An aspartate on one of the target's helices stands out at this site, because the starting nanobody reaches it with hydrogen bonds from both CDR1 and CDR2. The target is a helix-turn-helix protein from Williamwhitmania taraxaci, or possibly one domain of it.

Target sequence: MLNKVNYSFLLTENMNIGSKITELRKTQSWSQADLAEKIQASRVIVGKYERNEAAPSIDIAKKIADAFGISLDYLDISVILCHLFR

Starting nanobody: QVQLQESGGGLVQAGGSLRLSCAASGSVPSYYSLTWYRQAPGKQREWVATMLGSGSTTYASSVEGRFTLSRDNAKNTVYLQMNSLKPEDTAVYYCNLVAGPLSYWGQGTQVTVSS

The predicted pose of the binder on its target:
């Protein structure tokens, strides 16, 4: 039986789509502005996605994945896994 | 392992046109994004345009309406059609291919626009 208190707290702190975006961006040595340019979004909103202060729409998530040359499934897998471990 | 070769640069008068090619060879990934950058002497490298993995295109405001990306998947080549060229477009143009953690760069092609 899962420990609801620890599991819930862990999911809130565990990395999600925002952390994945940060990791991918840094692997390419891109600034947040660099990513924003490629997907035609503001640097401010990219920062919010990375800090989990806003969630990208499906269309924006597809553009982000496309900018890195990966599938949307790869970008979403960490979010799906966190959801499954509730 | 991917090699990128830019071509199509040269000298052109203001108002003229050029088409740059970025040809990829070797173990070219089936899904990638491709970006053109440019760098004038003594300046920072500047983003110009990106062909997203989906085939959608995005452009820097300084070139939108004048430059157009297209892709020939059979040749693993992305083209940058540059119209209405201005002296400020003078730079070495580089292509960059990104596929997940992988990133490859060409050696660049010079574009010179005389007034």
């Amino acid at each position: 039986m899962l420990n609801k208190v620890n599991y819930s707290f862990l999911l809130t702190e565990n990395m999600n789509i925002g952390s994945k975006i940060t990791e991918l961006r840094k692997t390419q040595s891109w600034s947040q502005a660099d990513l924003a340019e490629k997907i035609q979004a503001s640097r401010v909103i990219v920062g919010k996605y990375e800090r989990n202060e806003a969630a990208p729409s499906i269309d924006i998530a597809k553009k982000i994945a496309d900018a890195f040359g990966i599938s949307l499934d790869y970008l979403d897998i960490s979010v799906i896994l966190c959801h499954l471990f509730r | 392992q991917v090699q990128l070769q830019e071509s199509g640069g040269g000298l052109v008068q203001a108002g003229g046109s050029l088409r740059l090619s970025c040809a990829a060879s070797g173990s070219v990934p089936s899904y990638y994004s491709l970006t053109w950058y440019r760098q004038a002497p003594g300046k920072q490298r500047e983003w110009v345009a990106t062909m997203l993995g989906s085939g959608s295109t995005t452009y820097a405001s300084s070139v939108e309406g004048r430059f157009t990306l297209s892709r020939d998947n059979a040749k693993n080549t992305v083209y940058l059609q540059m119209n209405s060229l201005k002296p400020e477009d003078t730079a070495v143009y580089y292509c960059n291919l990104v596929a997940g953690p992988l990133s490859y760069w060409g050696q660049g092609t010079q574009v010179t626009v005389s007034s």

Residues are numbered sequentially along each chain, not by an antibody scheme. Every structure and effect described here is computed by a prediction model, and none is measured.

The aspartate is the target's Asp66. Beside it, target residues Ala67 to Ile70 meet the binder's CDR loops, while CDR3 also reaches the target's Gln28. The binder's framework and nearby CDR residues lie against the target's Glu37, Lys38 and Gln40. Each trial mutates the template, meaning the best design so far, and is judged against it.

## Trial 1: Val98Asp

Val98Asp changes a CDR3 valine that rests against the target's Gln28 and Phe68. From what the model says, this mutation likely diminishes binding greatly. The variant cannot be placed reliably on the target. A plausible reason is that aspartate must shed water to sit beside an aromatic ring, with nothing to offset its charge.

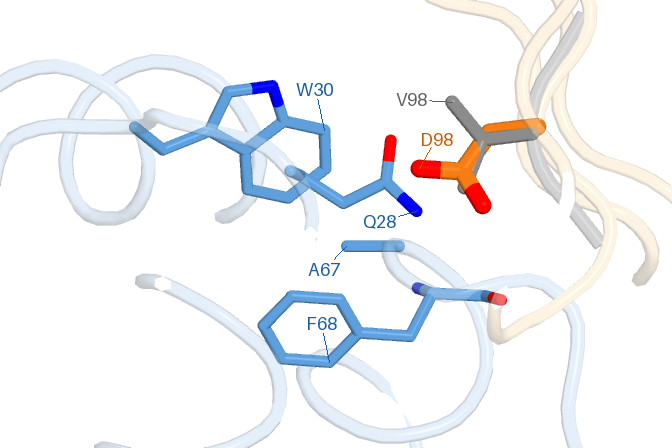
Val98Asp overlaid on the template's pose, with the old side chain gray, the new one orange, and the target's Gln28, Trp30, Ala67 and Phe68 blue. Only one of the repeated predictions is pictured each time, with dashes for its possible hydrogen bonds; the text counts only contacts that most of the models share.

## Trial 2: Leu52Ile

Leu52Ile reshapes a CDR2 side chain lying on the target's Asp66 and Ala67. Assessed in the model, the binder falls far short of the template and has no dependable pose. The two residues are equal in size, so the likely issue is shape: isoleucine branches closer to the backbone.

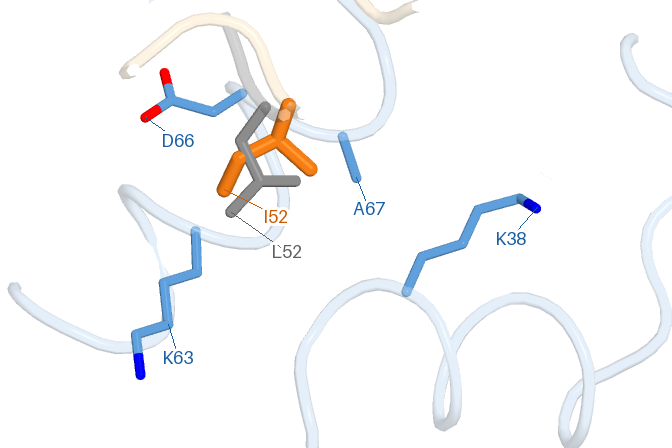
Leu52Ile beside the target's Lys38, Lys63, Asp66 and Ala67.

## Trial 3: Leu52Tyr

Leu52Tyr is worth a look because it offers an aromatic ring to the same target residues, Asp66 and Ala67. It severely impairs predicted binding, and no trustworthy contacts emerge. The space against this helix may fit leucine too closely to admit a long, rigid ring.

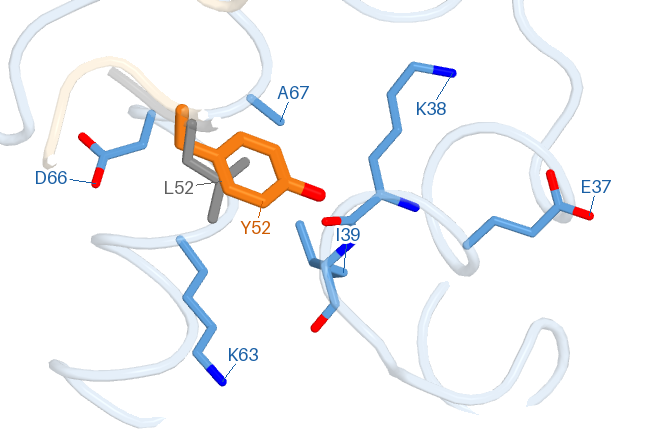
Leu52Tyr overlaid near the target's Lys38, Lys63, Asp66 and Ala67.

## Trial 4: Thr50Glu

Thr50Glu puts an acid in CDR2, where threonine touches the target's Lys38. The model suggests that binding drops sharply, and it finds no convincing arrangement for the complex. A nearby lysine does not guarantee a salt bridge, and glutamate may be too long for the space that threonine occupies.

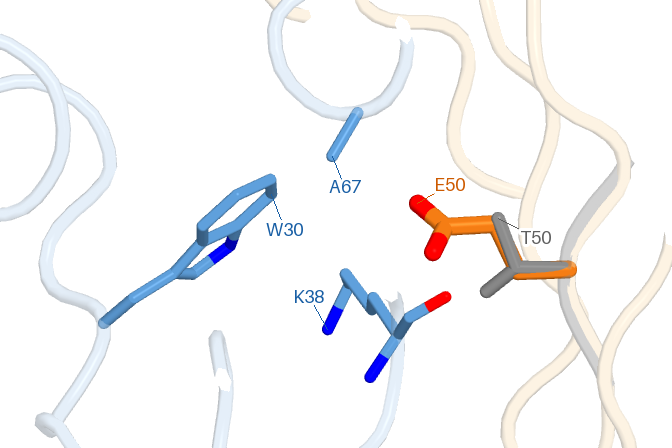
Thr50Glu overlaid near the target's Trp30, Lys38 and Ala67.

## Trial 5: Val98Ile

Val98Ile adds one carbon to the side chain that meets the target's Gln28 and Phe68. On assessment, the binder is predicted to underperform the template. Isoleucine keeps those partners and also reaches the target's Trp30, but the binder's Thr35 loses its packing against the target's Lys38. The extra bulk may shift the binder, so that a local gain costs a contact elsewhere.

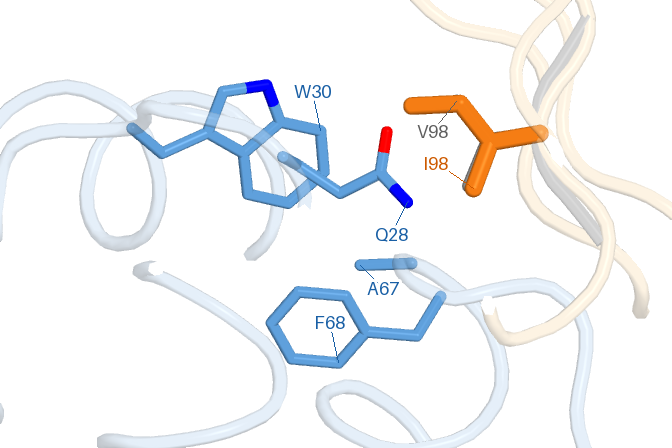
Val98Ile with the target's Gln28, Trp30, Ala67 and Phe68.

## Trial 6: Tyr59Thr and Val98Trp

Tyr59Thr alters a CDR2 residue whose backbone hydrogen bonds to the target's Gln40, and Val98Trp enlarges the valine against the target's Gln28 and Phe68. Together they badly impair modelled binding and leave the pose uncertain. Crowding by tryptophan would agree with the isoleucine result, although neither mutation is tested alone.

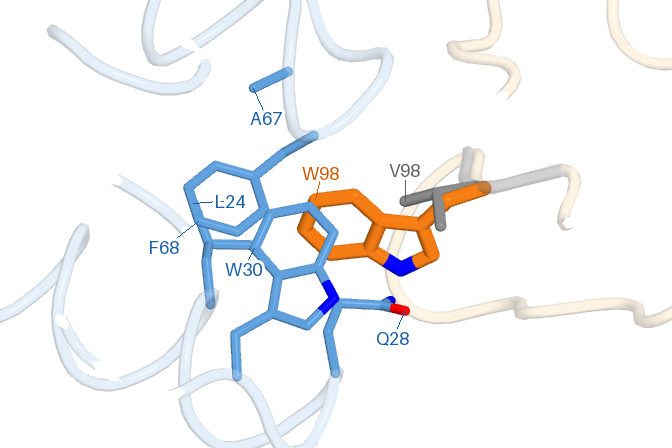
Val98Trp overlaid near the target's Leu24, Gln28, Trp30 and Phe68.

## Trial 7: Ser33Thr

Ser33Thr adds a methyl group to a CDR1 serine that sits against the target's Ala67 and hydrogen bonds to its backbone. According to the model, this likely weakens binding a great deal. No reliable complex is found. The hydroxyl is still there, so the methyl may be keeping it from approaching the target's backbone.

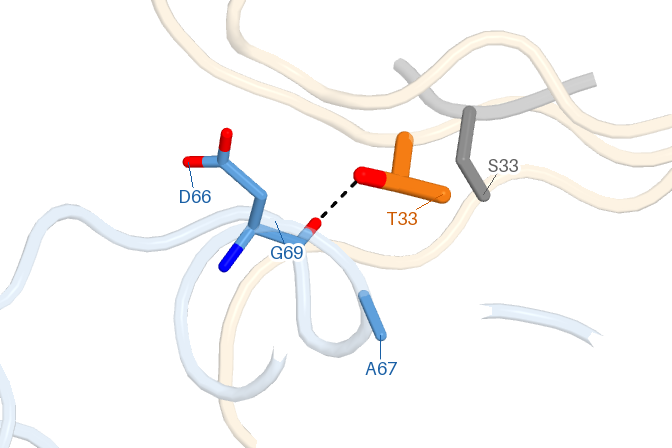
Ser33Thr beside the target's Asp66, Ala67 and Gly69.

## Trial 8: Ala99Gln

Ala99Gln lengthens a CDR3 residue that only grazes the target's Phe68 and Gly69. Assessed computationally, the binder outperforms the template, and the mutation is carried forward. Glutamine makes the same faint contacts, but the backbone of the binder's Leu102 gains a hydrogen bond to the target's Gln28. The benefit may therefore be indirect, arising from how the loop settles.

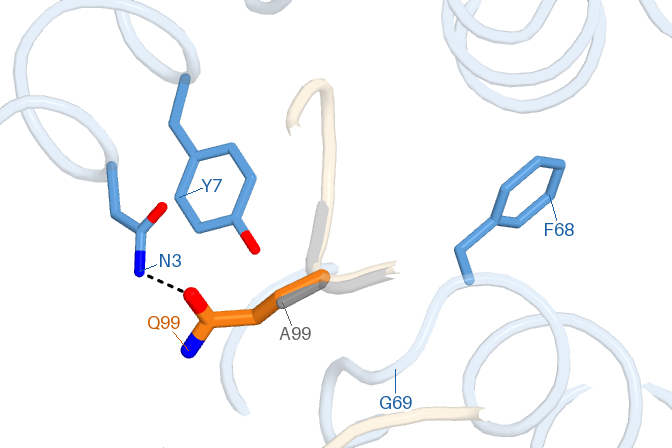
Ala99Gln with the target's Asn3, Tyr7, Phe68 and Gly69.

## Trial 9: Gly53Leu

Gly53Leu deserves a look because this CDR2 glycine hydrogen bonds, backbone to backbone, with the target's Asp66. The mutation greatly impairs predicted binding relative to the new template. The binder's placement becomes unclear, perhaps because a bulky side chain holds the two backbones apart.

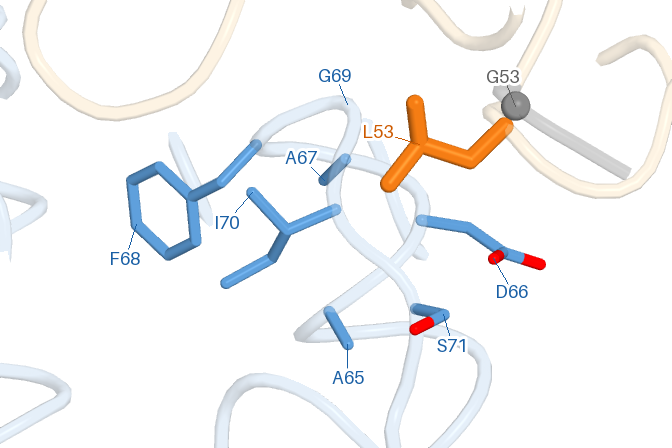
Gly53Leu overlaid near target residues Ala65 through Ser71.

## Trial 10: Tyr32Val and Leu52Glu

Tyr32Val shrinks a CDR1 residue that brushes the target's Gly69, while Leu52Glu replaces the leucine on the target's Asp66 and Ala67. From what the model says, the pair likely diminishes binding severely, and no credible pose remains. Repulsion between glutamate and the target's Asp66 is plausible, but losing the tyrosine could also contribute.

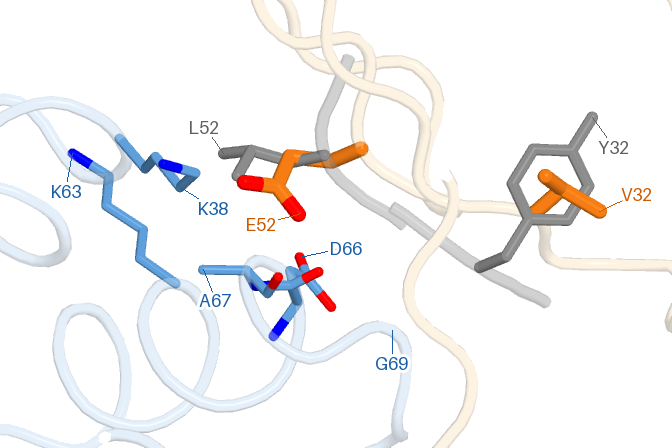
Leu52Glu and Tyr32Val overlaid near the target's Lys63, Asp66, Ala67 and Gly69.

## Trial 11: Ser33Gly

Ser33Gly removes the side chain that hydrogen bonds to the backbone of the target's Ala67. In the prediction, the binder underperforms the template by a wide margin and cannot be positioned with confidence. Taken with the threonine result, this suggests that the position needs both a hydroxyl and a small size.

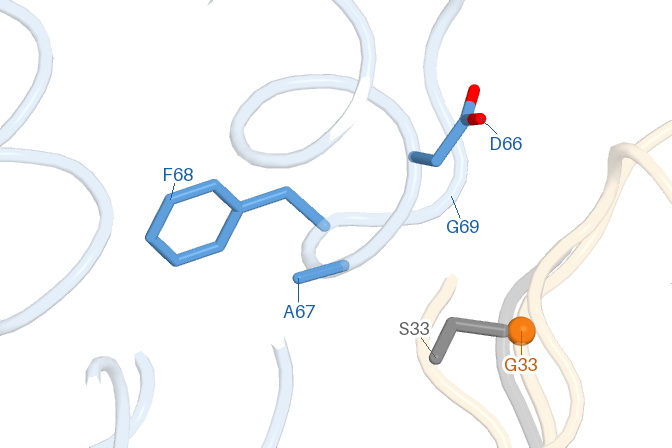
Ser33Gly overlaid near target residues Asp66 through Gly69.

## Trial 12: Leu102Tyr

Leu102Tyr is of interest because this CDR3 residue bonds to the target's Gln28 through its backbone. Predicted binding hardly moves, and the template stays. Tyrosine lies against the target's Leu2, and the binder's Tyr31 gains a hydrogen bond to the target's Lys62. However, binder residues 102 and 103 no longer hydrogen bond to Gln28, so gains and losses may cancel.

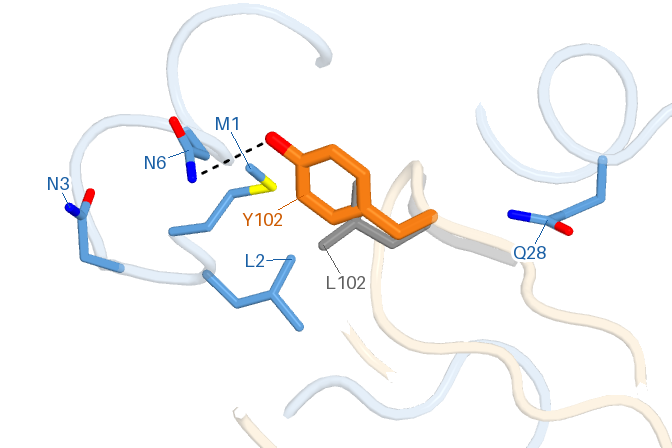
Leu102Tyr beside the target's Met1, Leu2, Asn3 and Gln28.

## Trial 13: Thr50Val

Thr50Val exchanges a hydroxyl for a methyl on a residue that, in this template, only skims the target's Lys38. The model indicates that binding is likely much weaker, with no settled pose. So light a contact does not explain the loss. Since glutamate also fares poorly, a small polar side chain may matter here.

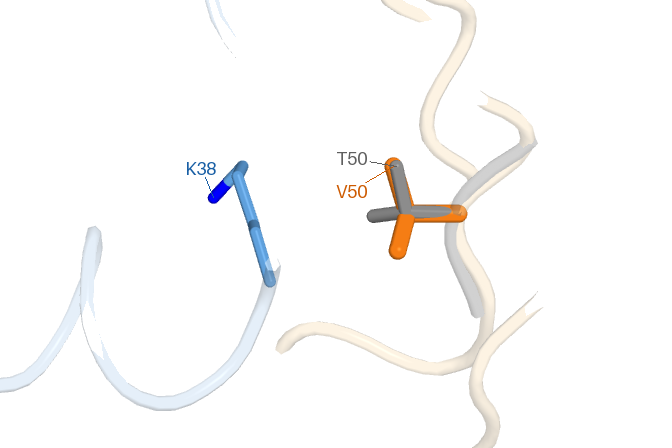
Thr50Val overlaid near the target's Lys38.

## Trial 14: Tyr31Thr and Tyr32Thr

Tyr31Thr and Tyr32Thr remove neighboring rings from CDR1. The first tyrosine hydrogen bonds to the target's Asp66 and covers its Gly69 and Ile70, while the second just reaches Gly69. Once assessed, the binder is predicted to trail the template badly, and its pose is unresolved. Losing Tyr31 seems the likelier cause, though the pair cannot be separated.

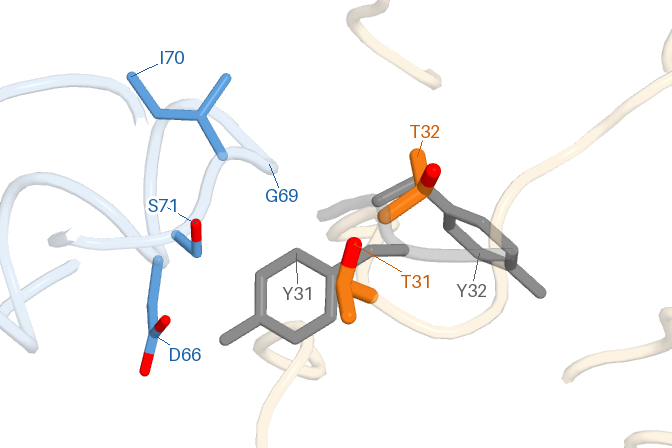
Tyr31Thr and Tyr32Thr overlaid near the target's Asp66, Gly69 and Ile70.

## Trial 15: Gly53Ala and Leu102Ala

Gly53Ala and Leu102Ala merit a look because both old residues form backbone hydrogen bonds, to the target's Asp66 and Gln28 respectively. The pair improves predicted binding, and both mutations join the template.

The binder's Ala53 keeps the backbone bond and now also packs against Asp66, while its Ala102 makes only glancing contact with Gln28. Elsewhere, the binder's Tyr31 gains a hydrogen bond to the target's Lys62, and its Ser103 loses one to Gln28. A methyl may fill a gap too small for leucine at position 53, but neither mutation can take the credit alone.

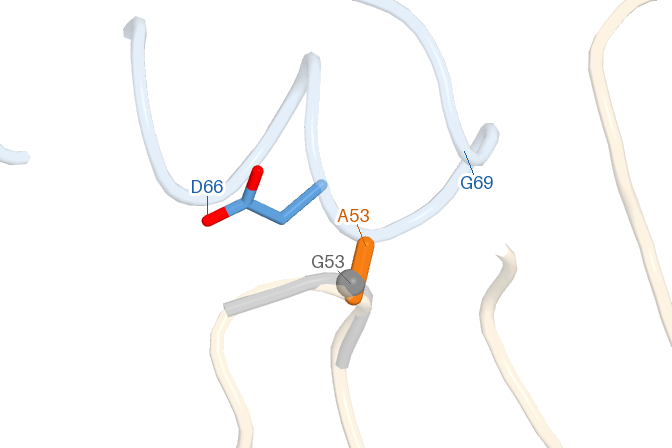
Gly53Ala beside the target's Asp66 and Gly69.

## Trial 16: Tyr31Arg and Ser103Ile

Tyr31Arg replaces the ring that bonds to the target's Lys62 and Asp66 and lies over its Gly69 and Ile70. Ser103Ile changes a CDR3 residue in slight contact with the target's Gln28. By the model's account, they likely diminish binding greatly.

Arginine forms a salt bridge with Asp66 but drops the ring's other contacts, and isoleucine rests on Gln28. The binder also loses Val98's packing on the target's Trp30 and Pro101's backbone bond to Gln28. The new contacts apparently cannot repay these losses, whichever mutation is responsible.

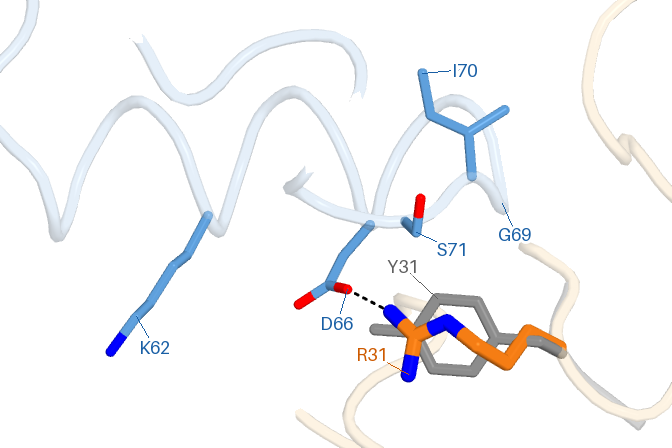
Tyr31Arg beside the target's Lys62, Asp66, Gly69 and Ile70.

## Trial 17: Tyr32Phe and Leu52Ile

Tyr32Phe removes a hydroxyl from the residue grazing the target's Gly69, and Leu52Ile alters the leucine now against the target's Lys63, Asp66 and Ala67. Assessed in the model, the binder performs far below the template, without a believable pose. Leu52Ile alone has a similar effect on the starting design, so it probably suffices as an explanation.

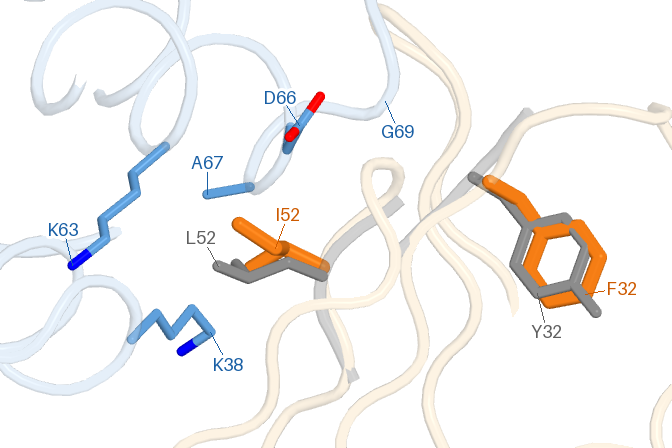
Leu52Ile and Tyr32Phe overlaid near the target's Lys63, Asp66, Ala67 and Gly69.

## Trial 18: Ala53Phe

Ala53Phe is worth examining because alanine both touches the target's Asp66 and bonds to its backbone. The mutation is expected to impair binding severely, and the model cannot place the variant with any certainty. As with leucine here, a large side chain probably prevents the backbones from meeting.

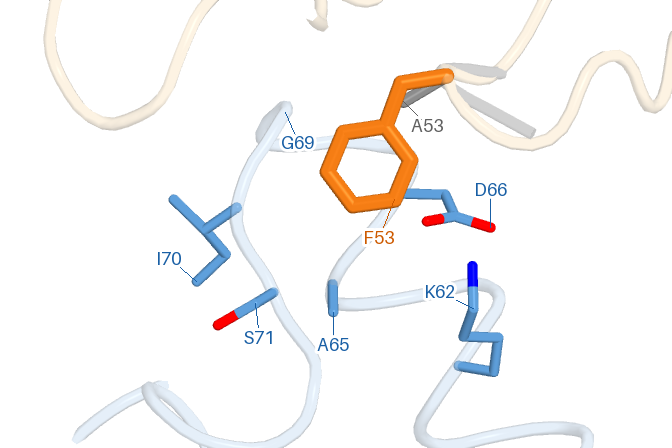
Ala53Phe overlaid near the target's Lys62, Asp66, Gly69 and Ile70.

## The final design and what the target wants

The best design comes from trial 15 and carries Gly53Ala, Ala99Gln and Leu102Ala. It is predicted to bind far better than the starting nanobody, with moderate confidence in the modelled interface.

Final sequence: QVQLQESGGGLVQAGGSLRLSCAASGSVPSYYSLTWYRQAPGKQREWVATMLASGSTTYASSVEGRFTLSRDNAKNTVYLQMNSLKPEDTAVYYCNLVQGPASYWGQGTQVTVSS

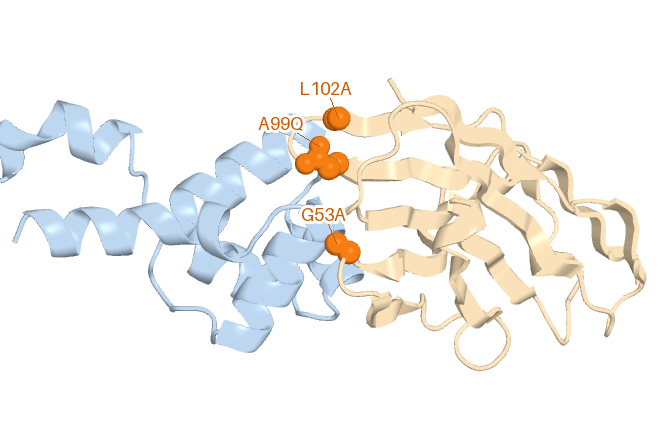
The final complex, with the target pale blue, the binder pale orange, and side chains that differ from the start as orange spheres.

The predictions favor a close fit around the target's Asp66 and Ala67 and the loop that follows. On the binder, this means tyrosine at 31 for both packing and hydrogen bonding, serine at 33 to reach the target's backbone, and leucine at 52 for its particular shape. Position 53 should stay as small as alanine or glycine. The binder's Ser54 also bonds to Asp66, though it is never varied.

Against the target's Gln28, Trp30 and Phe68, the predictions favor a compact, nonpolar valine at binder position 98, with backbone hydrogen bonds from Gly100 and Pro101. Near the target's Glu37, Lys38 and Gln40, they favor keeping the binder's Thr50, alongside the untested contacts of Thr35, Tyr37, Trp47 and Thr58. Binder positions 99 and 102, whose side chains touch little, appear the most open to change.

The predictions argue against acids at binder positions 50 and 98, large side chains at 52, 53 and 98, and trusting a swap because it looks conservative. Ser33Thr, Thr50Val and Leu52Ile each change very little, yet each sharply reduces predicted binding.